Substitutions in a nanobody against a Streptomyces cupin protein

An aspartate, flanked by a cysteine and a glycine, places its negative charge in a short loop between two strands of the target, a cupin domain-containing protein from an unclassified Streptomyces.

Target sequence: MLSAEATAGLQAELLATGKIRNGLSITATGPTEITYRRVSLQPSGFTGWHYHPGPVAVVVKSGVLTRMFCDGSSEVSGPGESIIEPAGPEHVHAGCNRGDVPVVLYMVYFIPHGAEHAVATEVPPIWQPSGIPAPTGLETAA

Starting nanobody (VHH): DVQLQESGGGLVQAGGSLRLSCAASGSLSSMISVGWWRQAPGKEREFVARITDEGRINLADSVKGRFTISIDSAENTLALQMNRLKPEDTAVYYCFALLYELYWGQGTQVTVSS

Co-folded model of the target and the binder:
């Protein structure tokens, strides 16, 4: 605790706090840019499919974020939860807001110097209407 | 290219249990994600469960509390333990593995009779 005289001229604003249940490890080697961003995703909003060249930490301030992955799975994260998004083109994902209030995120990017914060990709095959071929023997439905 | 082969399917009465296994030609623990999808006759394919290389597990809402997914790294097999089976669980179950693309097994039939 700092005394009032010792902190004269100090102002601080808490932006967001989030929890990670299973520990945290973030590694960045070489020159790295650290970027803070507040993101608001309106109802029915969609981030597009992308990956990050470096790791990203996300705190959900409000609303409920749905994230979708290349294996067809999804994860739901609500207020006070935190997410670590790993780096690399093998970690393509997208976010959407399936609720009726805005999703507000506080994000910290650890991106290699000169790289993009997010690299847009095509829709993964499993999420495309004609993505994964029908398994053998199921084409005669109806 | 990863080769996947499911086993353990069959006919079971409602309320019963089955354990599906998936053997892989490559190391399952080095995949980004491994898991199960299913397709019932006349229905769209449905996500069932997955486990990531960091140990995160996601299950479809329809199977939470009844199904458990696990990897046996020593045997290099993926398992799906299915308990309290319902007729609605009747489907062909497909093992998948994700690396740079999504690889599928040929499927195993699970039939739950009432």

Every structure and every effect on binding here is a prediction, drawn from a model's assessment of the interface and not from measurement. Residues are numbered sequentially along each chain, not by an antibody scheme. Each step makes substitutions in the template, meaning the best design so far, and is compared with it. The first template is the starting nanobody, which the model cannot place on the target with confidence.

Step 1. Binder Arg56 to Phe in CDR2, with Leu99 to Phe in CDR3, is disfavored by the calculation. The pair removes a positive charge and adds two aromatic rings. Neither design has a reliable pose, so contacts cannot explain the difference.

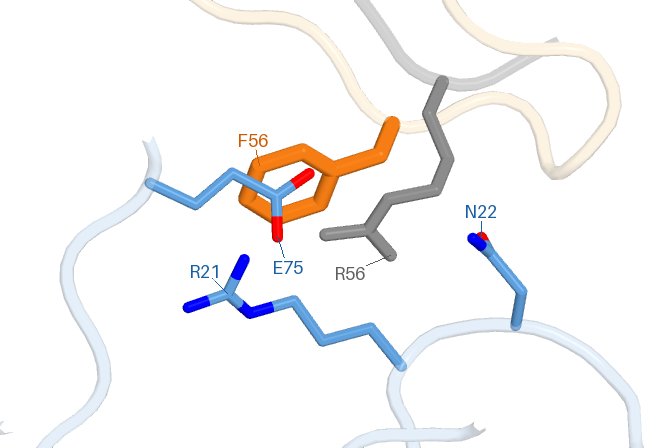
Arg56 to Phe, with the old side chain in gray, the new one in orange, and target Arg21, Asn22 and Glu75 in blue. In every panel, a dashed line is a polar contact in that particular model; the description keeps to bonds found in a majority of the models.

Step 2. Arg50 to Asp and Arg56 to Phe make the nanobody less likely to bind, by the model. CDR2 loses two positive charges and gains a negative one. That may suit an acidic target poorly, but the placement is too uncertain to tell.

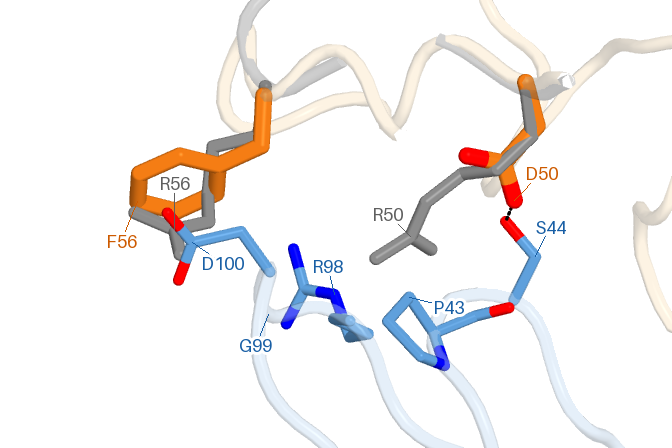
Arg50 to Asp and Arg56 to Phe near target Pro43, Ser44, Arg98 and Asp100, with the old binder laid onto the new pose.

Step 3. The calculation disfavors Ser33 to Thr in the binder's CDR1. Threonine keeps the hydroxyl and adds a methyl group near the backbone, but there is no dependable complex to show why that hurts.

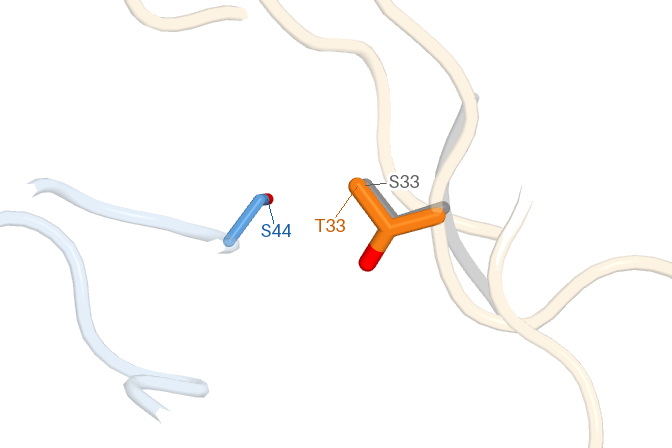
Ser33 to Thr near target Ser44, with the old binder laid onto the new pose.

Step 4. With Arg50 to Tyr in CDR2 and Leu102 to Phe in CDR3, the nanobody is less likely to bind, by the model. Rings replace a charged side chain and an aliphatic one, and the binding position remains unresolved.

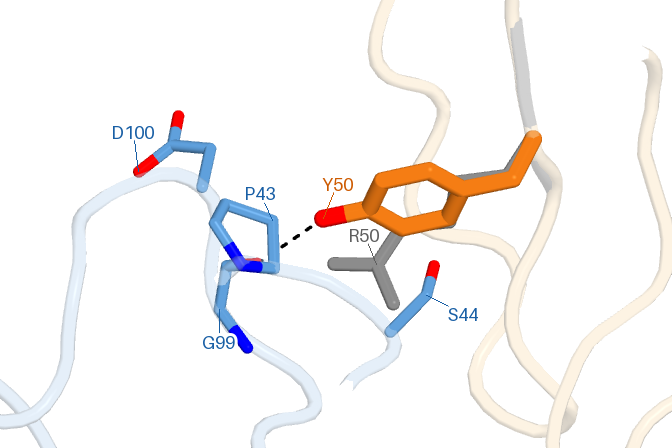
Arg50 to Tyr near target Pro43, Ser44, Gly99 and Asp100, with the old binder superimposed on the new pose.

Step 5. Phe96 to His and Leu98 to Phe, both in the binder's CDR3, are disfavored by the calculation. One position becomes more polar and the other bulkier, with no trustworthy contacts to interpret.

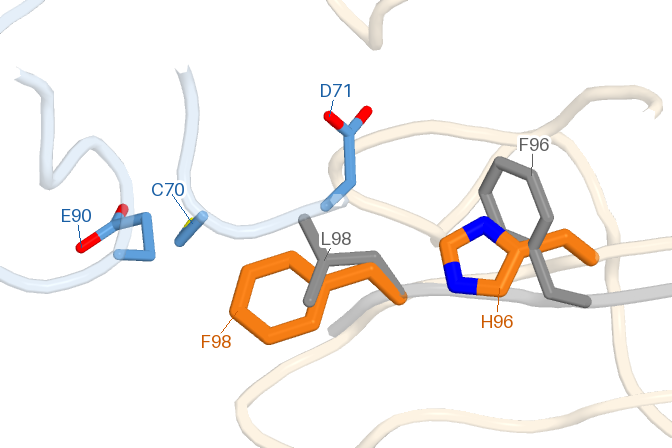
Phe96 to His and Leu98 to Phe, with target Cys70, Asp71 and Glu90.

Step 6. Binder Ser33 to Asp with Phe96 to Leu makes binding less likely, by the model. Adding an acid to CDR1 and taking a ring from CDR3 leaves the pose unsettled. The starting nanobody is still the template.

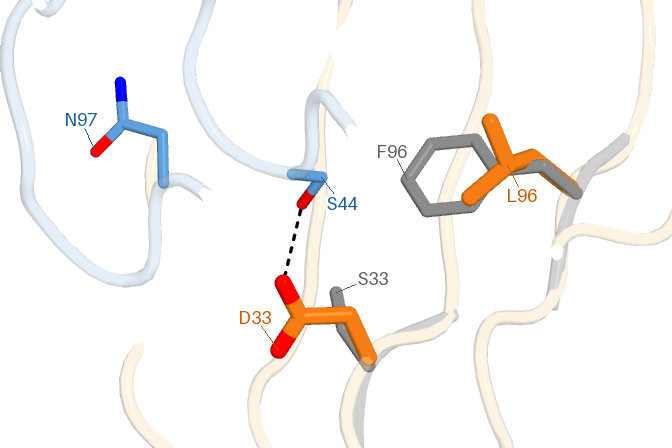
Ser33 to Asp and Phe96 to Leu near target Ser44 and Asn97, with the old binder laid onto the new pose.

Step 7. Leu99 to Lys and Tyr100 to Leu, in the binder's CDR3, are strongly favored by the calculation. A well-defined complex appears, in which Leu100 rests against Glu90 in a target loop and Lys99 just grazes the same residue. Leucine may fit there better than the larger tyrosine, and lysine may suit the acidic surroundings, although it forms no salt bridge. This step cannot divide the credit, and both substitutions enter the template.

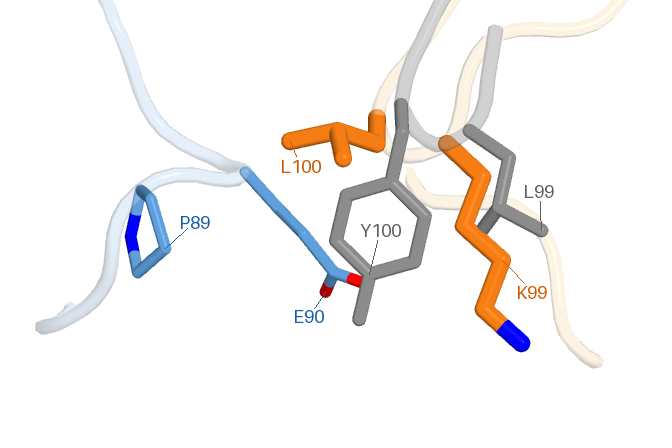
Leu99 to Lys and Tyr100 to Leu, with target Pro89 and Glu90.

Step 8. Ile32 to Val in CDR1 makes the nanobody more likely to bind, by the model. Both side chains lie against target Glu90 and His91, so the contacts alone do not explain the gain. Valine keeps the branched shape with one carbon fewer and perhaps sits more easily against this loop. Val32 is carried forward.

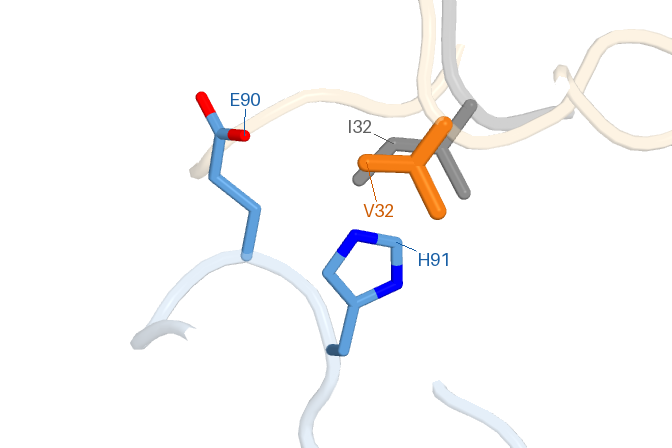
Ile32 to Val, with target Glu90 and His91.

Step 9. Binder Leu102 to Met is neither favored nor disfavored by the calculation. The more flexible methionine touches the same target residues as leucine, Asp71 in the short loop and Ile126 in a helix. Elsewhere, binder Ser33 and Leu98 gain contact with Asp71, while binder Arg56 loses its packing against target Glu75. These shifts may offset each other, and the template keeps Leu102.

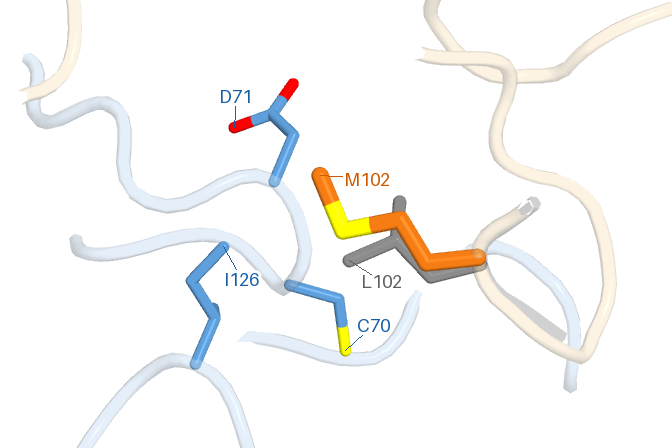
Leu102 to Met, with target Cys70, Asp71 and Ile126.

Step 10. The calculation strongly disfavors binder Arg50 to Leu with Leu100 to Phe. In the template, Arg50 forms salt bridges with target Asp71 and Glu75 and lies against Ser73, while binder Leu100 covers target Pro89 and Glu90. The variant can no longer be placed reliably. Leucine's inability to pair with the two acids is a plausible cause, though the ring at position 100 may contribute.

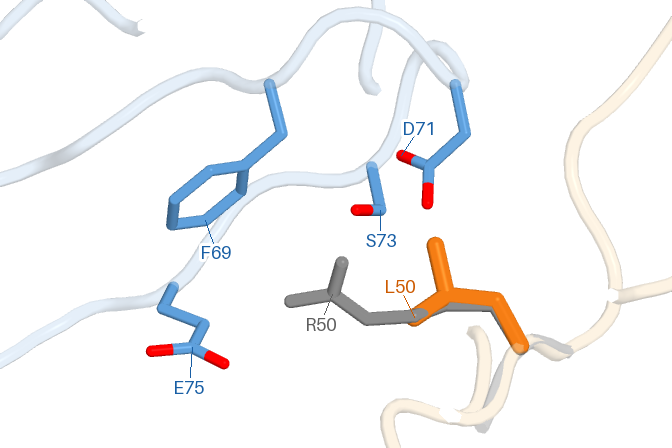
Arg50 to Leu near target Phe69, Asp71, Ser73 and Glu75, with the variant laid onto the earlier design's pose.

Step 11. Asn58 to Thr in CDR2 and Leu102 to Arg in CDR3 leave the nanobody far less likely to bind, by the model. The template's Asn58 touches target Glu75, and its Leu102 touches target Asp71 and Ile126, whereas the variant has no settled pose. A long, charged arginine may be a poor neighbor for the nonpolar Ile126 even with an acid nearby, but its effect is not isolated.

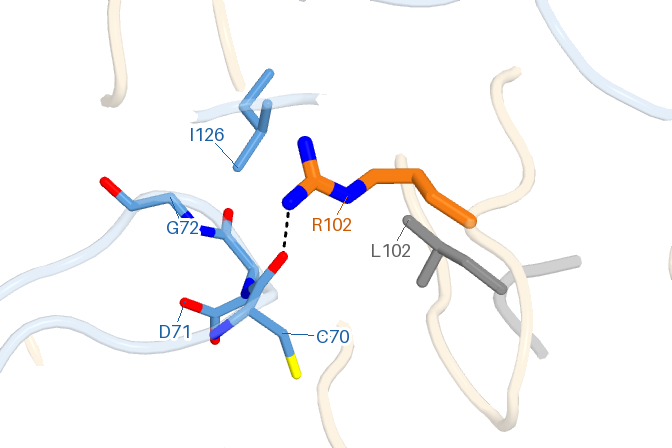
Leu102 to Arg, with target Cys70, Asp71, Gly72 and Ile126.

Step 12. Binder Arg56 to His with Lys99 to Asn is strongly disfavored by the calculation. His56 still lies against target Glu75, but a hydrogen bond replaces the salt bridge. Asn99 only brushes target Glu90, where lysine packs in the template. Binder Ser33 and Trp104 gain contacts with target Asp71 and Pro133 respectively, and binder Leu102 loses Asp71. Both substitutions remove a positive charge beside a glutamate, which suggests that matching charge matters more here than the added packing.

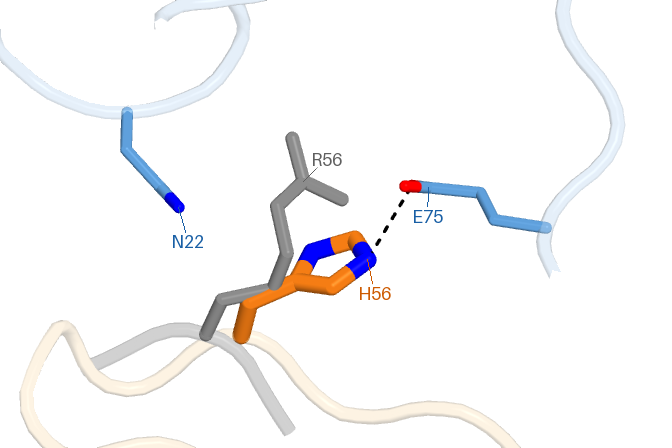
Arg56 to His, with target Asn22 and Glu75.

Step 13. Val32 to Ile and Leu100 to Tyr, which restore two starting residues, make the nanobody much less likely to bind, by the model. Ile32 keeps target Glu90 and His91, and binder Ser33 gains target Asp71, but Tyr100 touches only Glu90 and misses target Pro89. Lys99 is still present, so it seems insufficient by itself. Since position 32 alone has a smaller effect in step 8, leucine at 100 probably matters in its own right.

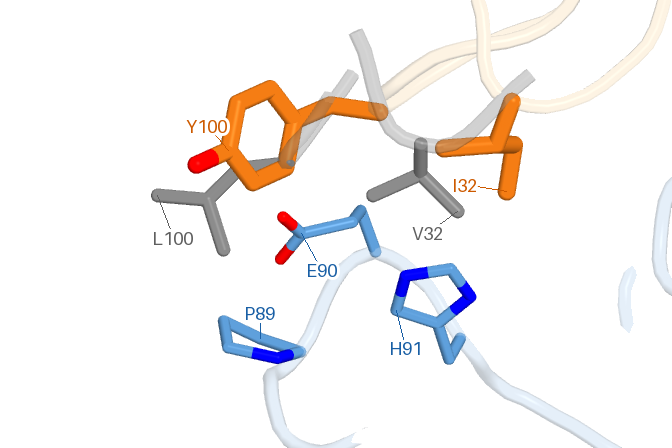
Val32 to Ile and Leu100 to Tyr, with target Pro89, Glu90 and His91.

Step 14. Binder Arg50 to Gly is heavily disfavored by the calculation. Removing the side chain takes away the salt bridges to target Asp71 and Glu75 and the packing against Ser73, and the pose becomes uncertain. This single substitution ties the loss to position 50, although glycine could also loosen the CDR2 backbone.

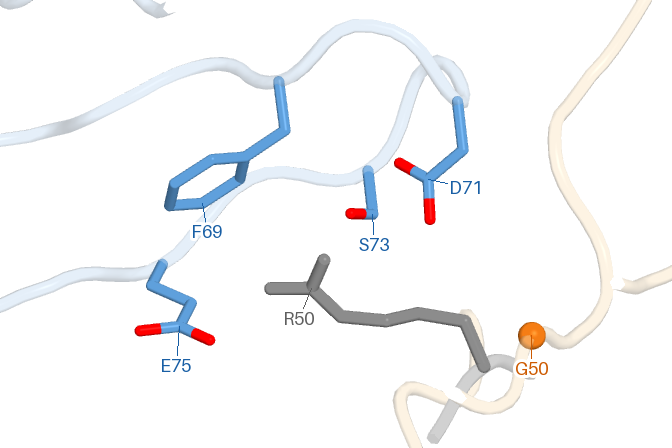
Arg50 to Gly, with target Phe69, Asp71, Ser73 and Glu75.

Step 15. With Asn58 to Glu and Leu98 to Lys, the nanobody is far less likely to bind, by the model, and has no dependable placement. In the template, Asn58 sits against target Glu75 and Leu98 against target Cys70. Glutamate would put like charges together, and lysine would bring a charge into a nonpolar contact. Either could account for the loss.

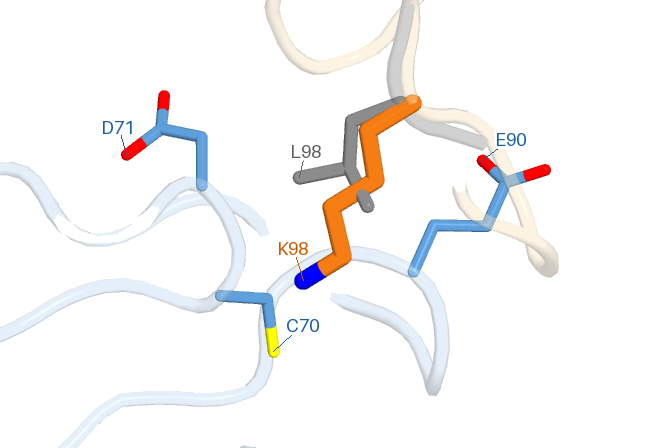
Leu98 to Lys near target Cys70, Asp71 and Glu90, with the variant laid onto the earlier design's pose.

Step 16. The calculation favors binder Asn58 to Val with Leu102 to Met. Val58 keeps the contact with target Glu75, and Met102 those with target Asp71 and Ile126. Binder Leu98 gains Asp71 and binder Arg56 loses its packing against Glu75, but both shifts also occur in step 9, where Met102 alone makes little difference. That points to Val58, alone or together with methionine. Valine may fit the aliphatic part of Glu75 better than the polar asparagine does. Both substitutions join the template.

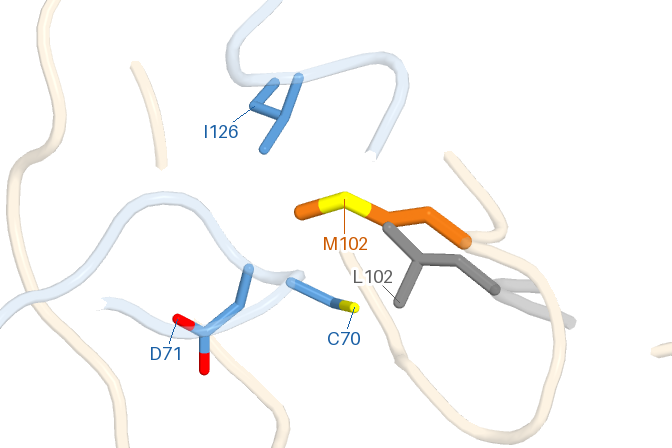
Leu102 to Met, with target Cys70, Asp71 and Ile126.

Step 17. Binder Arg50 to Tyr makes binding far less likely, by the model. The template's arginine bridges target Asp71 and Glu75 and also hydrogen-bonds to Ser73 between them, while the variant cannot be positioned with confidence. Tyrosine offers bulk and a hydroxyl but no positive charge. Aspartate, leucine and glycine also lack that charge, so its absence is a likely common cause.

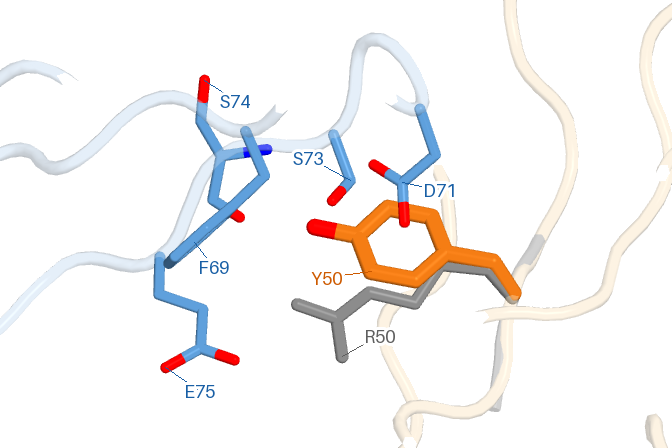
Arg50 to Tyr near target Asp71, Ser73 and Glu75, with the variant superimposed on the earlier design's pose.

Step 18. Phe96 to Met and Tyr103 to Leu, in the binder's CDR3, are strongly disfavored by the calculation. In the template, Phe96 rests against target Asp71, while Tyr103 makes no consistent contact with the target. Without the two rings the pose is unresolved. Lost packing at 96 or a change in the shape of CDR3 could be responsible, and the step does not separate them.

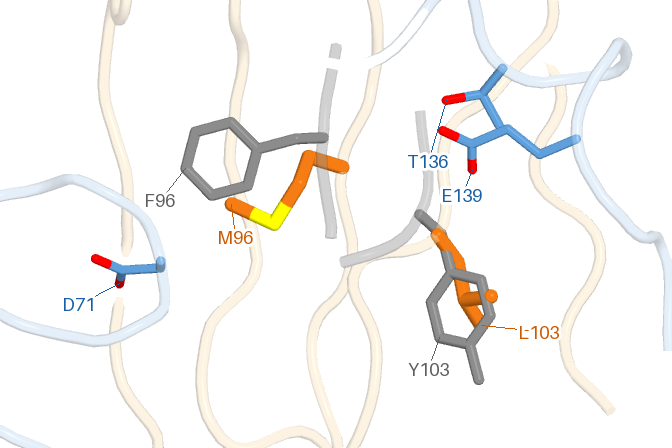
Phe96 to Met and Tyr103 to Leu, with target Asp71, Thr136 and Glu139.

The best design overall is the template from step 16, which is far more likely to bind than the starting nanobody, by the model. It carries Ile32 to Val, Asn58 to Val, Leu99 to Lys, Tyr100 to Leu and Leu102 to Met.

Final sequence: DVQLQESGGGLVQAGGSLRLSCAASGSLSSMVSVGWWRQAPGKEREFVARITDEGRIVLADSVKGRFTISIDSAENTLALQMNRLKPEDTAVYYCFALKLEMYWGQGTQVTVSS

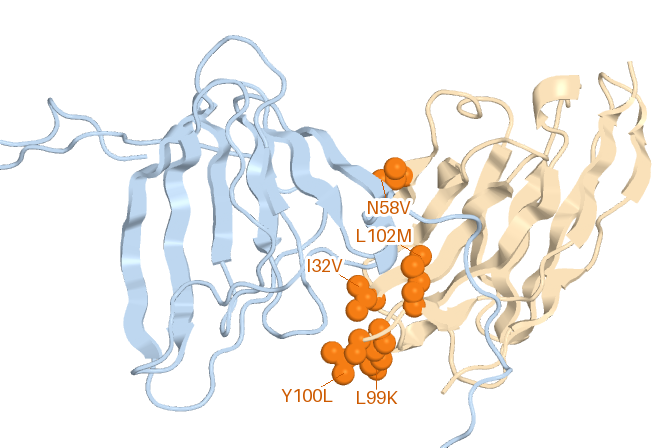
The whole final complex, with the target in pale blue, the binder in pale orange, and the side chains that differ from the start as orange spheres.

Against this target, the predictions favor positive charges facing the acidic residues, with nonpolar packing around them. The clearest preference is for arginine at binder position 50, spanning target Asp71, Ser73 and Glu75. Binder Arg56 adds a salt bridge to Glu75 despite lying near target Arg67, and binder Lys99 lies against target Glu90, though the evidence for these two comes from paired substitutions.

Target Asp71 is the center of the modelled interface. Binder Ser33 hydrogen-bonds to it, framework Trp37 hydrogen-bonds to its backbone, and binder Phe96, Leu98 and Met102 enclose it. The framework contributes further through Phe47 against target Ser73 and Trp104 against target Ile126 and the stretch from Pro133 to Pro135, although no step varies these positions.

Elsewhere on the binder, the predictions favor modest aliphatic side chains: valine at 32 and leucine at 100 against the target loop around Glu90, valine at 58 beside target Glu75, and leucine or methionine at 102 beside target Ile126. They disfavor every tested replacement of Arg50. With less certainty about the individual positions, they also disfavor removing the positive charges at 56 and 99, placing an aromatic ring at 100, putting an acid at 58 or a positive charge at 98 or 102, and giving up the rings at 96 and 103.